Mutations of a minibinder against a DNA transposition protein from Acetobacteraceae

The starting design was a 94-residue minibinder, modelled with its first helix, its first strand and some loop residues lying against a DNA transposition protein from Acetobacteraceae. The target sequence may represent a single domain of that protein.

Target: MTHASFDERLIRGNSFEHRLSRAISVSLDECSFSRAEVAERMGDVMGIRISENVLNAYASPARERHQISVPRFDALMNVTGDRRLLEFLCMSRGLAVIDRRYLPVVELAYLDAHQHDVARRKRALQRSMMLGR

Starting design: KKPIAILDLADDDEDKEIANQILDLIMEMPVDVDVVEEDGEVTITVFRLEAGSSSGAEGAPILETITVPAADLDAATKRSILERILSVLREAAQ

Computed backbone of the complex, before any changes:
Amino acid sequence: MTHASFDERLIRGNSFEHRLSRAISVSLDECSFSRAEVAERMGDVMGIRISENVLNAYASPARERHQISVPRFDALMNVTGDRRLLEFLCMSRGLAVIDRRYLPVVELAYLDAHQHDVARRKRALQRSMMLGR
Amino acid sequence: KKPIAILDLADDDEDKEIANQILDLIMEMPVDVDVVEEDGEVTITVFRLEAGSSSGAEGAPILETITVPAADLDAATKRSILERILSVLREAAQ
């Protein structure tokens, strides 16, 4: 399972909005596409115009007036391919994002743990029947 | 060419409010602003976007062009530029 989260030191902020803006900035700085190209591709995905100036505002800490909408955030995730953006929303909830291809691995781990628990409980009963030995 | 963000022209809270109003108009209207530094000069281009275009000012109807030497881009000049951009966009909104 691939670990994909932002370095907390890079996205520190006193509010959710502040931290989100920093996360977007880090993602854009590390993206192989320029901010102009990201804005253009986001617009193509959504069938609207998205200005690079507006994208820069989303990435600017403490720009409370220009919060990214959920549809635009979705487009940003699609264009950058940066899973950390989705994981940003999950982290405070004790959740993580994994590639769907690994869901069977998670299910097998659950089944193995359950099987082990059943086996352990069965052995405990067998031991109890041998009069505490 | 070195692009400059509109928000980087804002030094104090009053400048930031002007920059925010510019961004409001960009989000609501088919207009945009390019700020580019090249060869020691900063060129600000305010333009109207054509349908289906999201690229810069190339071939777009120009509403205003401001050119200033990069060395002259002090706080007062930045404020004046922001105010001029906002004025041009407000006029275009009518």

Along the binder's first helix, Glu17 and Asp24 formed salt bridges with target Arg65, and Asp24 also hydrogen-bonded to target His66. Binder Asn20 lay against both target residues, with a backbone hydrogen bond to His66. On the same helix, Leu23 rested on target Asn53 and His66, and Met27 on target Val54 and His66. From the binder's first strand, Asp32 hydrogen-bonded to target Ser51 and Asn53, and Val33 made a backbone hydrogen bond to Asn53. The binder loop residues Ile6, Leu7 and Leu49 touched target Asn53, Arg63 and Arg49, respectively.

All structures and binding effects described here came from computation rather than measurement. Each step made one mutation in the incumbent, the best binder up to that point, and was judged against it.

In step 1, predicted affinity for the Asn20→Glu variant fell sharply. The asparagine, on the first helix, had fitted against target Arg65 and His66, whereas the variant could not be placed on the target with confidence. A carboxylate might seem a good partner for an arginine, but the added length or charge apparently did not suit this position.

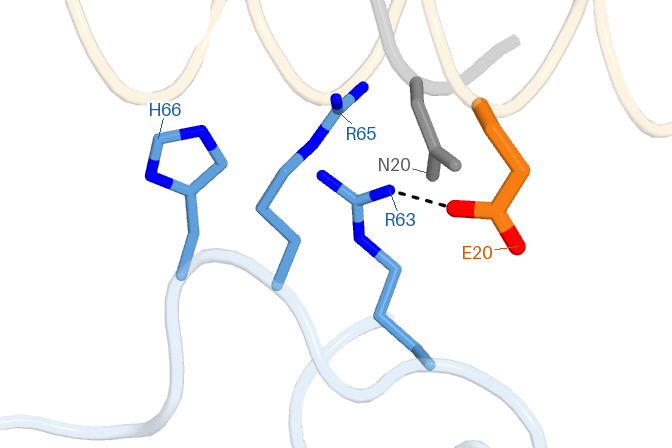
Binder mutation Asn20→Glu, with the old side chain in gray, the new one in orange, and target Arg63, Arg65 and His66 in blue. In every panel, a dashed line is a polar contact in that particular model; the text goes by what most predictions agree on, which may be fewer bonds.

In step 2, the computed binding outcome for Asp24→Ile was a large loss relative to the incumbent. The aspartate, one helical turn beyond Asn20, had paired with target Arg65 and hydrogen-bonded to His66. An isoleucine side chain can do neither, which probably explains why no reliable binding arrangement emerged.

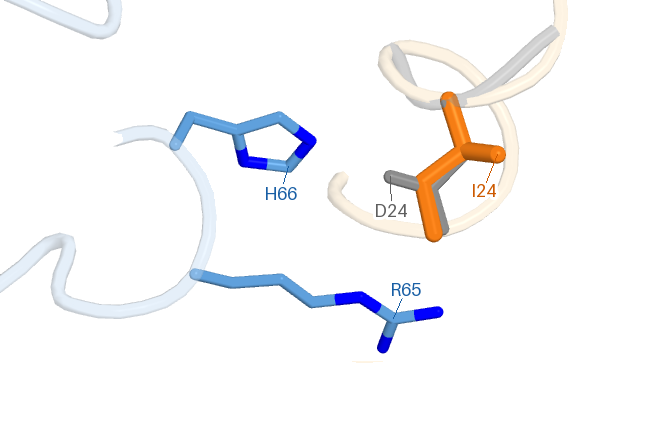
Binder mutation Asp24→Ile, laid onto the earlier design's pose, with target Arg65 and His66.

Step 3, Ala5→Asp, was predicted to be affinity-enhancing. In the loop near the binder's N terminus, the alanine had only grazed target Asn56, and the aspartate made fuller contact with it. A larger, polar side chain plausibly suited that amide better than a methyl group did. The mutation was carried forward in the new incumbent.

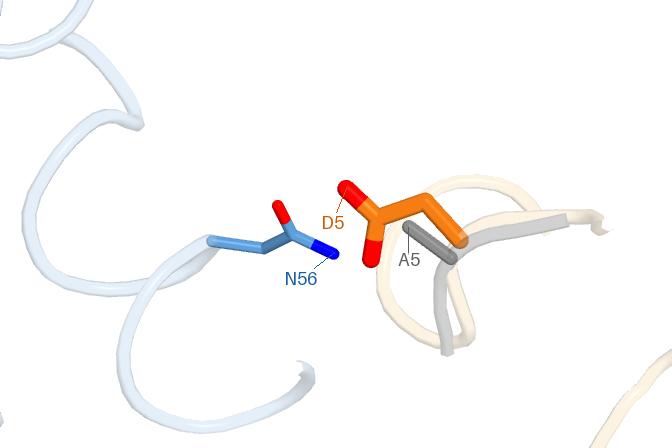
Binder mutation Ala5→Asp beside target Asn56.

In silico, Asn20→His in step 4 greatly lowered affinity for the target. In the incumbent, this helix asparagine hydrogen-bonded to target Arg63 as well as lying against Arg65 and His66. With histidine, the binder's placement became uncertain. An imidazole can form hydrogen bonds too, but the ring may have been a poor fit for the space occupied by a small amide.

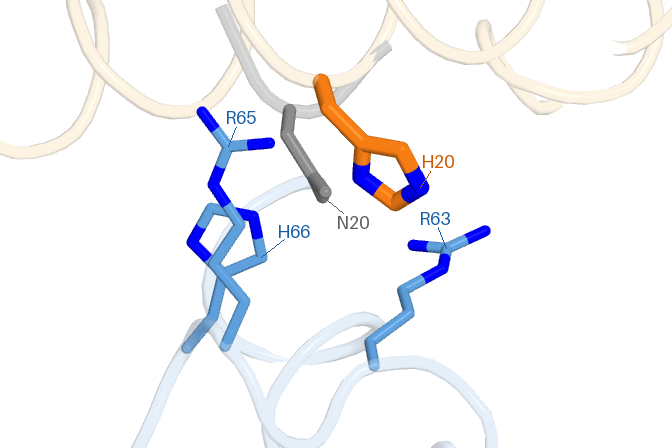
Binder mutation Asn20→His with target Arg63, Arg65 and His66.

For Asp24→Tyr in step 5, the affinity prediction was a steep decline from the incumbent. The aspartate's links from the helix to target Arg65 and His66 gave way to a complex too uncertain to interpret. Tyrosine retains a hydrogen-bonding group, but a neutral hydroxyl at the end of a bulky ring was apparently no substitute for a compact carboxylate.

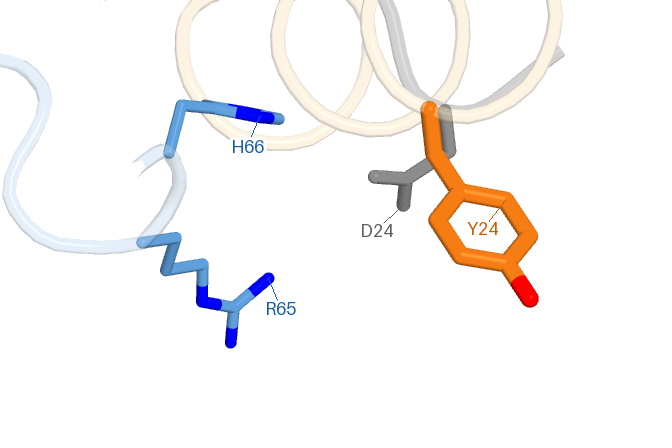
Binder mutation Asp24→Tyr with target Arg65 and His66.

In the Asp24→Ala variant of step 6, the binder's modelled hold on the target was much weaker. Alanine removed the group that had engaged target Arg65 and His66, and no dependable pose remained. Because alanine is small and favors helices, the result suggested that losing the aspartate's interactions was damaging even without added bulk.

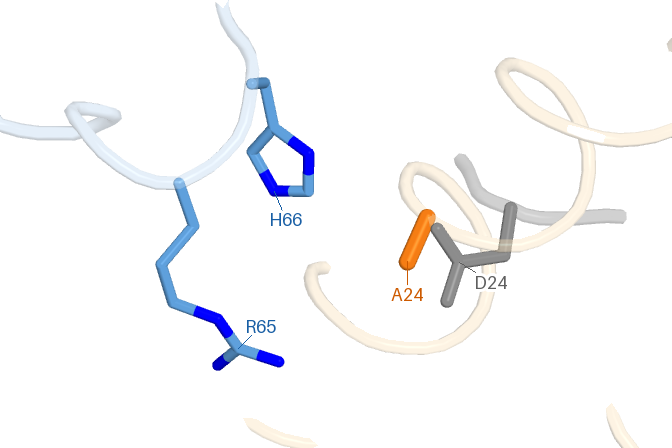
Binder mutation Asp24→Ala with target Arg65 and His66.

In step 7, predicted affinity for the Leu23→Ser variant dropped far below that of the incumbent. The leucine had extended from the first helix to rest on target Asn53 and His66, and the serine variant found no well-defined seat. Although both target residues are polar, their flat side chains offer surfaces for packing, which the short serine was probably unable to cover.

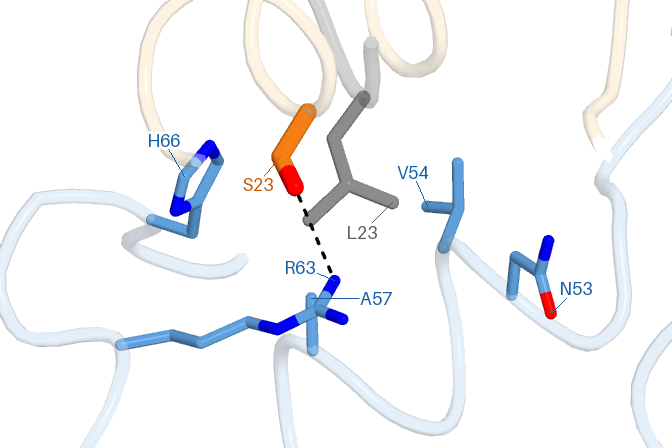
Binder mutation Leu23→Ser with target Asn53, Val54, Ala57, Arg63 and His66.

In step 8, the computed binding outcome for Met29→Leu was essentially a wash. This loop methionine had made a backbone hydrogen bond to target Arg49, whereas the leucine kept no consistent contact with the target. That bond therefore seemed to contribute little. The incumbent retained Met29.

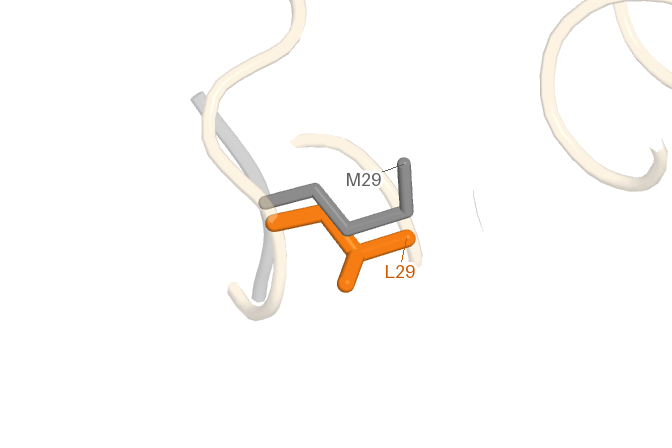
Binder mutation Met29→Leu, with no target residue close enough to be drawn.

Step 9, Asp24→Glu, was predicted to be strongly affinity-lowering. Glutamate preserved the charge that had faced target Arg65 and His66, yet the variant had no trustworthy bound position. Charge alone thus appeared insufficient at this point on the helix. Together with the isoleucine, tyrosine and alanine results, this suggested a need for a carboxylate held at aspartate's particular distance from the backbone.

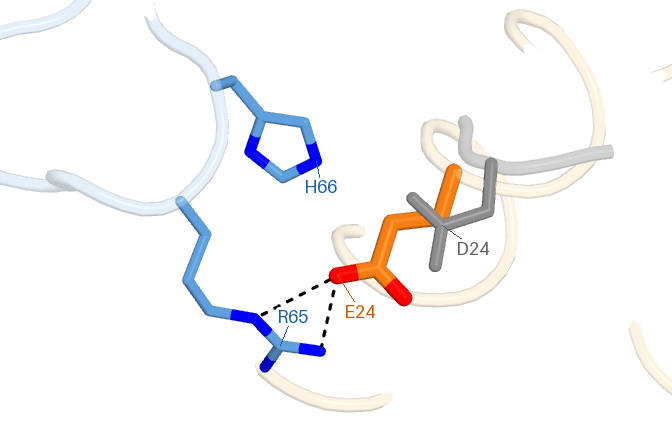
Binder mutation Asp24→Glu with target Arg65 and His66.

In silico, Leu7→Phe in step 10 raised affinity for the target. The loop leucine had touched target Ala57 and Arg63. The phenylalanine lay against Arg63, and nearby binder Asp5 gained a salt bridge to the same arginine. Aromatic rings pack well against arginine side chains, so the benefit may have come from the ring, the new ion pair or both. Phe7 joined Asp5 in the incumbent.

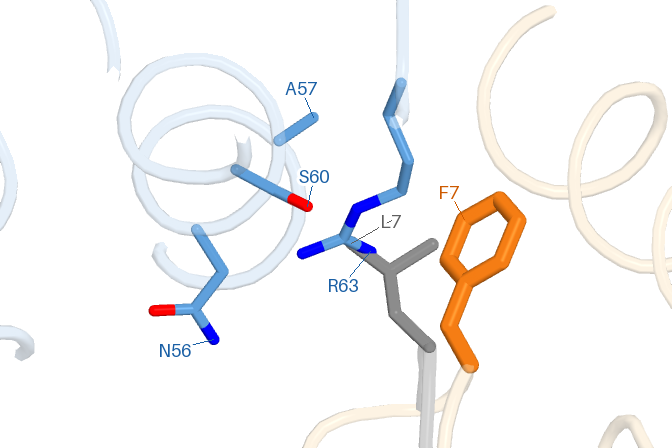
Binder mutation Leu7→Phe with target Asn56, Ala57, Ser60 and Arg63.

For Asn20→Phe in step 11, the affinity prediction was a large decline from the incumbent. The helix asparagine had sat against target Arg65 and His66, and no credible complex was obtained with the ring in its place. As with glutamate and histidine, the likeliest reading was that this position had little tolerance for a larger side chain.

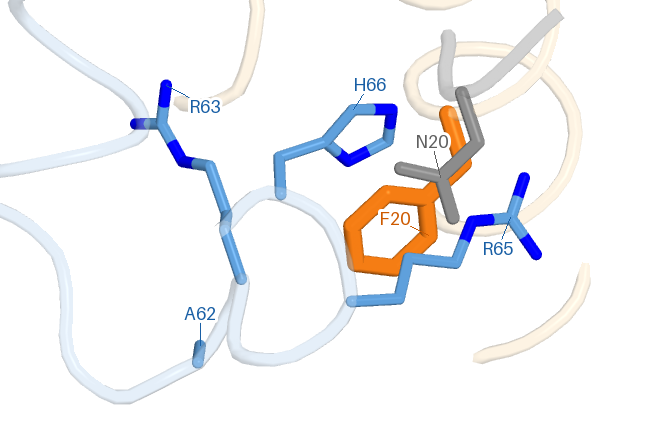
Binder mutation Asn20→Phe with target Ala62, Arg63, Arg65 and His66.

In the Ala19→Tyr variant of step 12, the binder's modelled hold on the target was much stronger. The alanine, on the first helix, had made no lasting target contact, whereas the tyrosine both lay against target Arg63 and hydrogen-bonded to it. Elsewhere, binder Phe7 gained contact with target Ala62, and binder Met27 lost contact with target His66. The gain probably arose because a long side chain with a ring and a hydroxyl brought an unused position into the interface. Tyr19 was carried forward with Asp5 and Phe7.

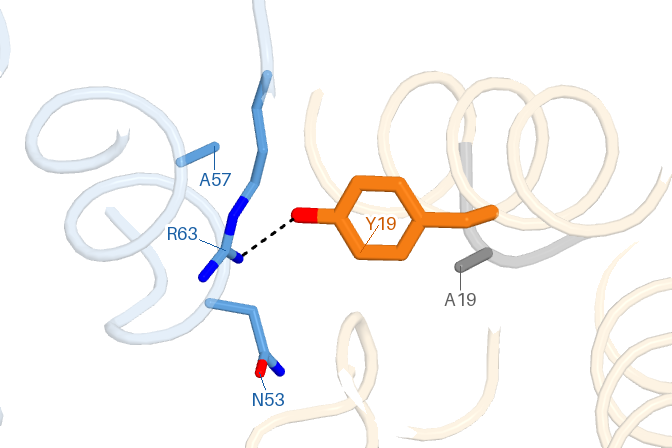
Binder mutation Ala19→Tyr with target Asn53, Ala57 and Arg63.

In step 13, predicted affinity for the Phe7→Arg variant went down steeply. The loop residue exchanged its packing against target Ala62 and Arg63 for a hydrogen bond to target Ser60, and binder Leu23 lost contact with target Val54. Contacts gained elsewhere did not compensate: binder Met27 touched target His66, binder Asp32 settled against target Ser51, and binder Ser53 made a backbone hydrogen bond to target Arg49. Loss of the ring was the probable cause, perhaps compounded by a positive charge near Arg63.

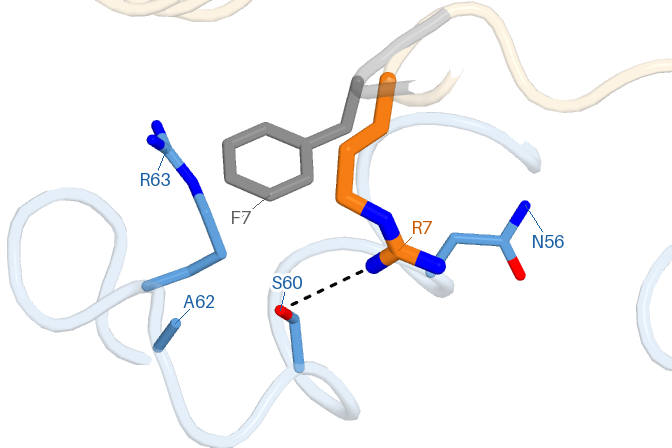
Binder mutation Phe7→Arg with target Asn56, Ser60, Ala62 and Arg63.

In step 14, the computed binding outcome for Phe7→Ala was a heavy loss. Where the ring had covered target Ala62 and Arg63, the methyl group scarcely reached Arg63. Binder Asp5 gave up its salt bridge to that arginine and returned to target Asn56, while binder Leu23 again parted from target Val54. Removing the ring thus appeared costly even when no charge was introduced.

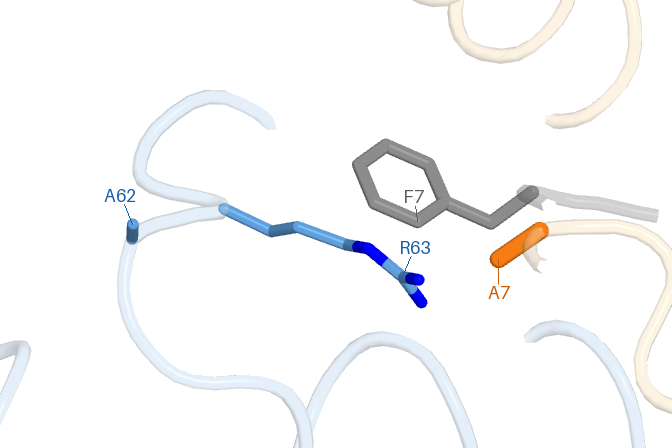
Binder mutation Phe7→Ala with target Ala62 and Arg63.

Step 15, Val33→Glu, was predicted to be severely affinity-lowering. The valine, in the first strand, had made a backbone hydrogen bond to target Asn53, and the variant could not be positioned reliably. That contact alone did not explain the result, since glutamate has the same backbone groups. One possibility was that the branched, hydrophobic valine helped hold the strand in shape.

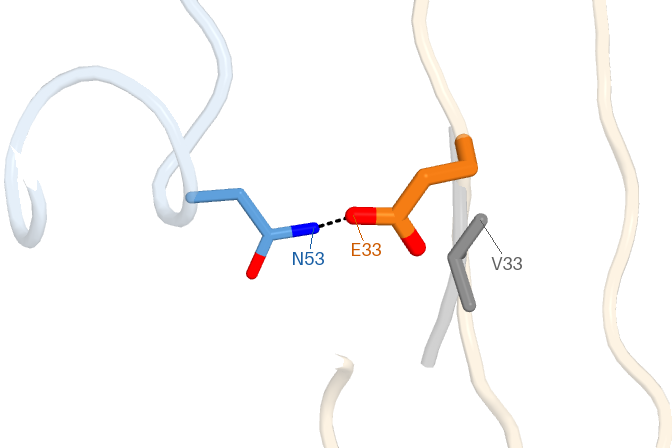
Binder mutation Val33→Glu beside target Asn53.

In silico, Phe7→Leu in step 16 greatly reduced affinity for the target. Restoring the original loop residue preserved contact with target Arg63 but not Ala62. Binder Asp5 gained contact with target Asn56, and binder Leu23 lost contact with target Val54. In agreement with step 10, a hydrophobic side chain was apparently not enough, and the broad, flat ring served better.

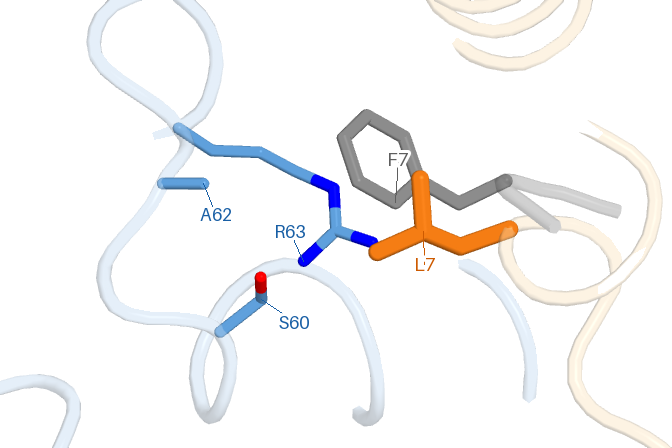
Binder mutation Phe7→Leu with target Ser60, Ala62 and Arg63.

For Asp32→Glu in step 17, the affinity prediction showed no real departure from the incumbent. At this strand position, either residue formed a salt bridge with target Arg49 and hydrogen bonds with target Ser51 and Asn53. The site seemed able to absorb the extra methylene that position 24 had not tolerated. The incumbent kept Asp32.

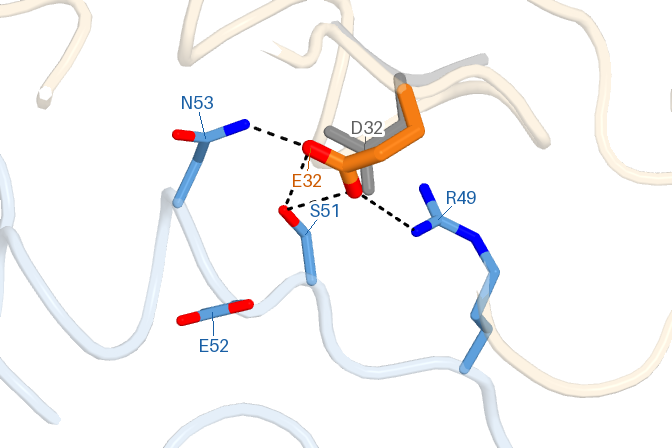
Binder mutation Asp32→Glu with target Arg49, Ser51, Glu52 and Asn53.

In the Asn20→Asp variant of step 18, the binder's modelled hold on the target was weaker. The aspartate still lay against target Arg65, but a backbone hydrogen bond replaced the packing against target His66, and binder Asp24 lost its own hydrogen bond to that histidine. Matching asparagine's size may explain why the loss was milder than for the other replacements here, while the added charge may have disturbed Asp24 one turn along the helix.

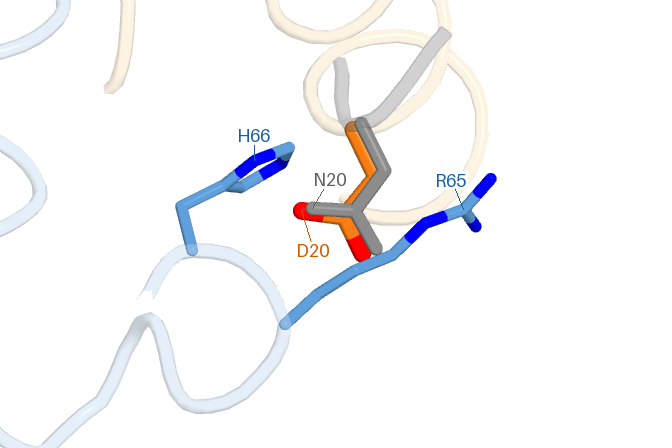
Binder mutation Asn20→Asp with target Arg65 and His66.

In step 19, predicted affinity for the Leu49→Val variant stayed about the same. Both side chains rested against target Arg49 from a binder loop, suggesting that this contact did not depend on leucine's extra length. The mutation was not carried forward.

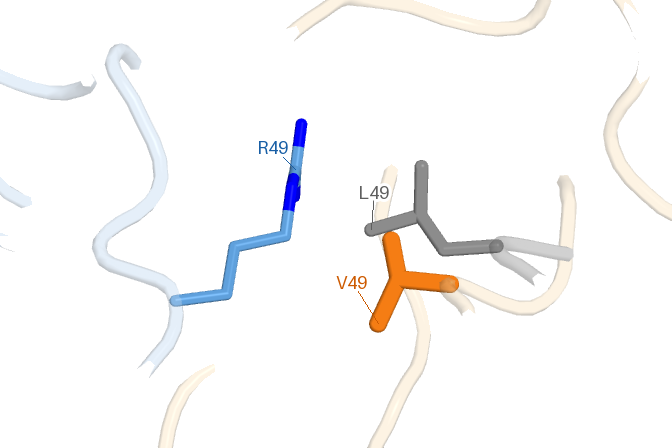
Binder mutation Leu49→Val beside target Arg49.

The best design overall was the incumbent established in step 12, which combined Ala5→Asp, Leu7→Phe and Ala19→Tyr. Its predicted binding was far better than that of the starting design, and its interface was modelled with confidence.

Final design: KKPIDIFDLADDDEDKEIYNQILDLIMEMPVDVDVVEEDGEVTITVFRLEAGSSSGAEGAPILETITVPAADLDAATKRSILERILSVLREAAQ

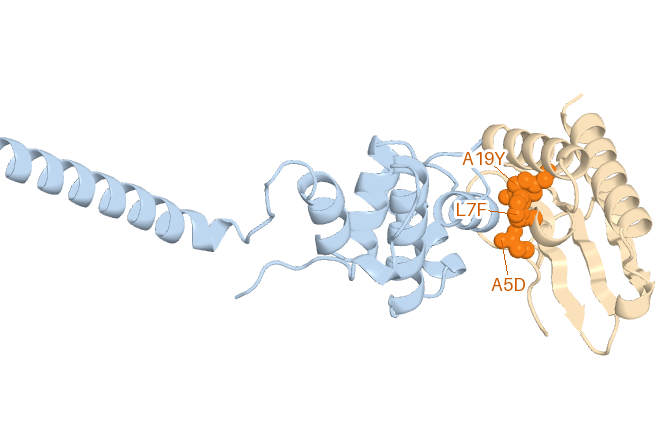
The whole final complex, with the target in pale blue, the binder in pale orange, and the side chains that differ from the start (Asp5, Phe7 and Tyr19) as orange spheres.

Taken together, the predictions favored a binder that surrounded target Arg63 with complementary groups: an aspartate at position 5 to pair with its charge, a phenylalanine at 7 to cover it and neighboring Ala62, and a tyrosine at 19 to add packing and a hydrogen bond. Around target Arg65 and His66, they favored the small, neutral asparagine at binder position 20 and the short carboxylate of aspartate at 24. Leucine was preferred to serine at 23, where it spanned target Asn53, Val54 and His66, and valine to glutamate at 33, beside target Asn53. Binder Ile6, Glu17 and Met27 also contacted the target in the final model, but were not varied.

The predictions allowed more latitude near target Arg49, accepting either acidic residue at binder position 32, leucine or valine at 49, and methionine or leucine at 29. They argued against giving up the ring at 7, adding bulk or negative charge at 20, placing a small polar residue at 23 or an acidic one at 33, and replacing Asp24, even with glutamate. Although this target surface was rich in arginine, the predictions favored negative charge only where the side chain's position and length also fitted.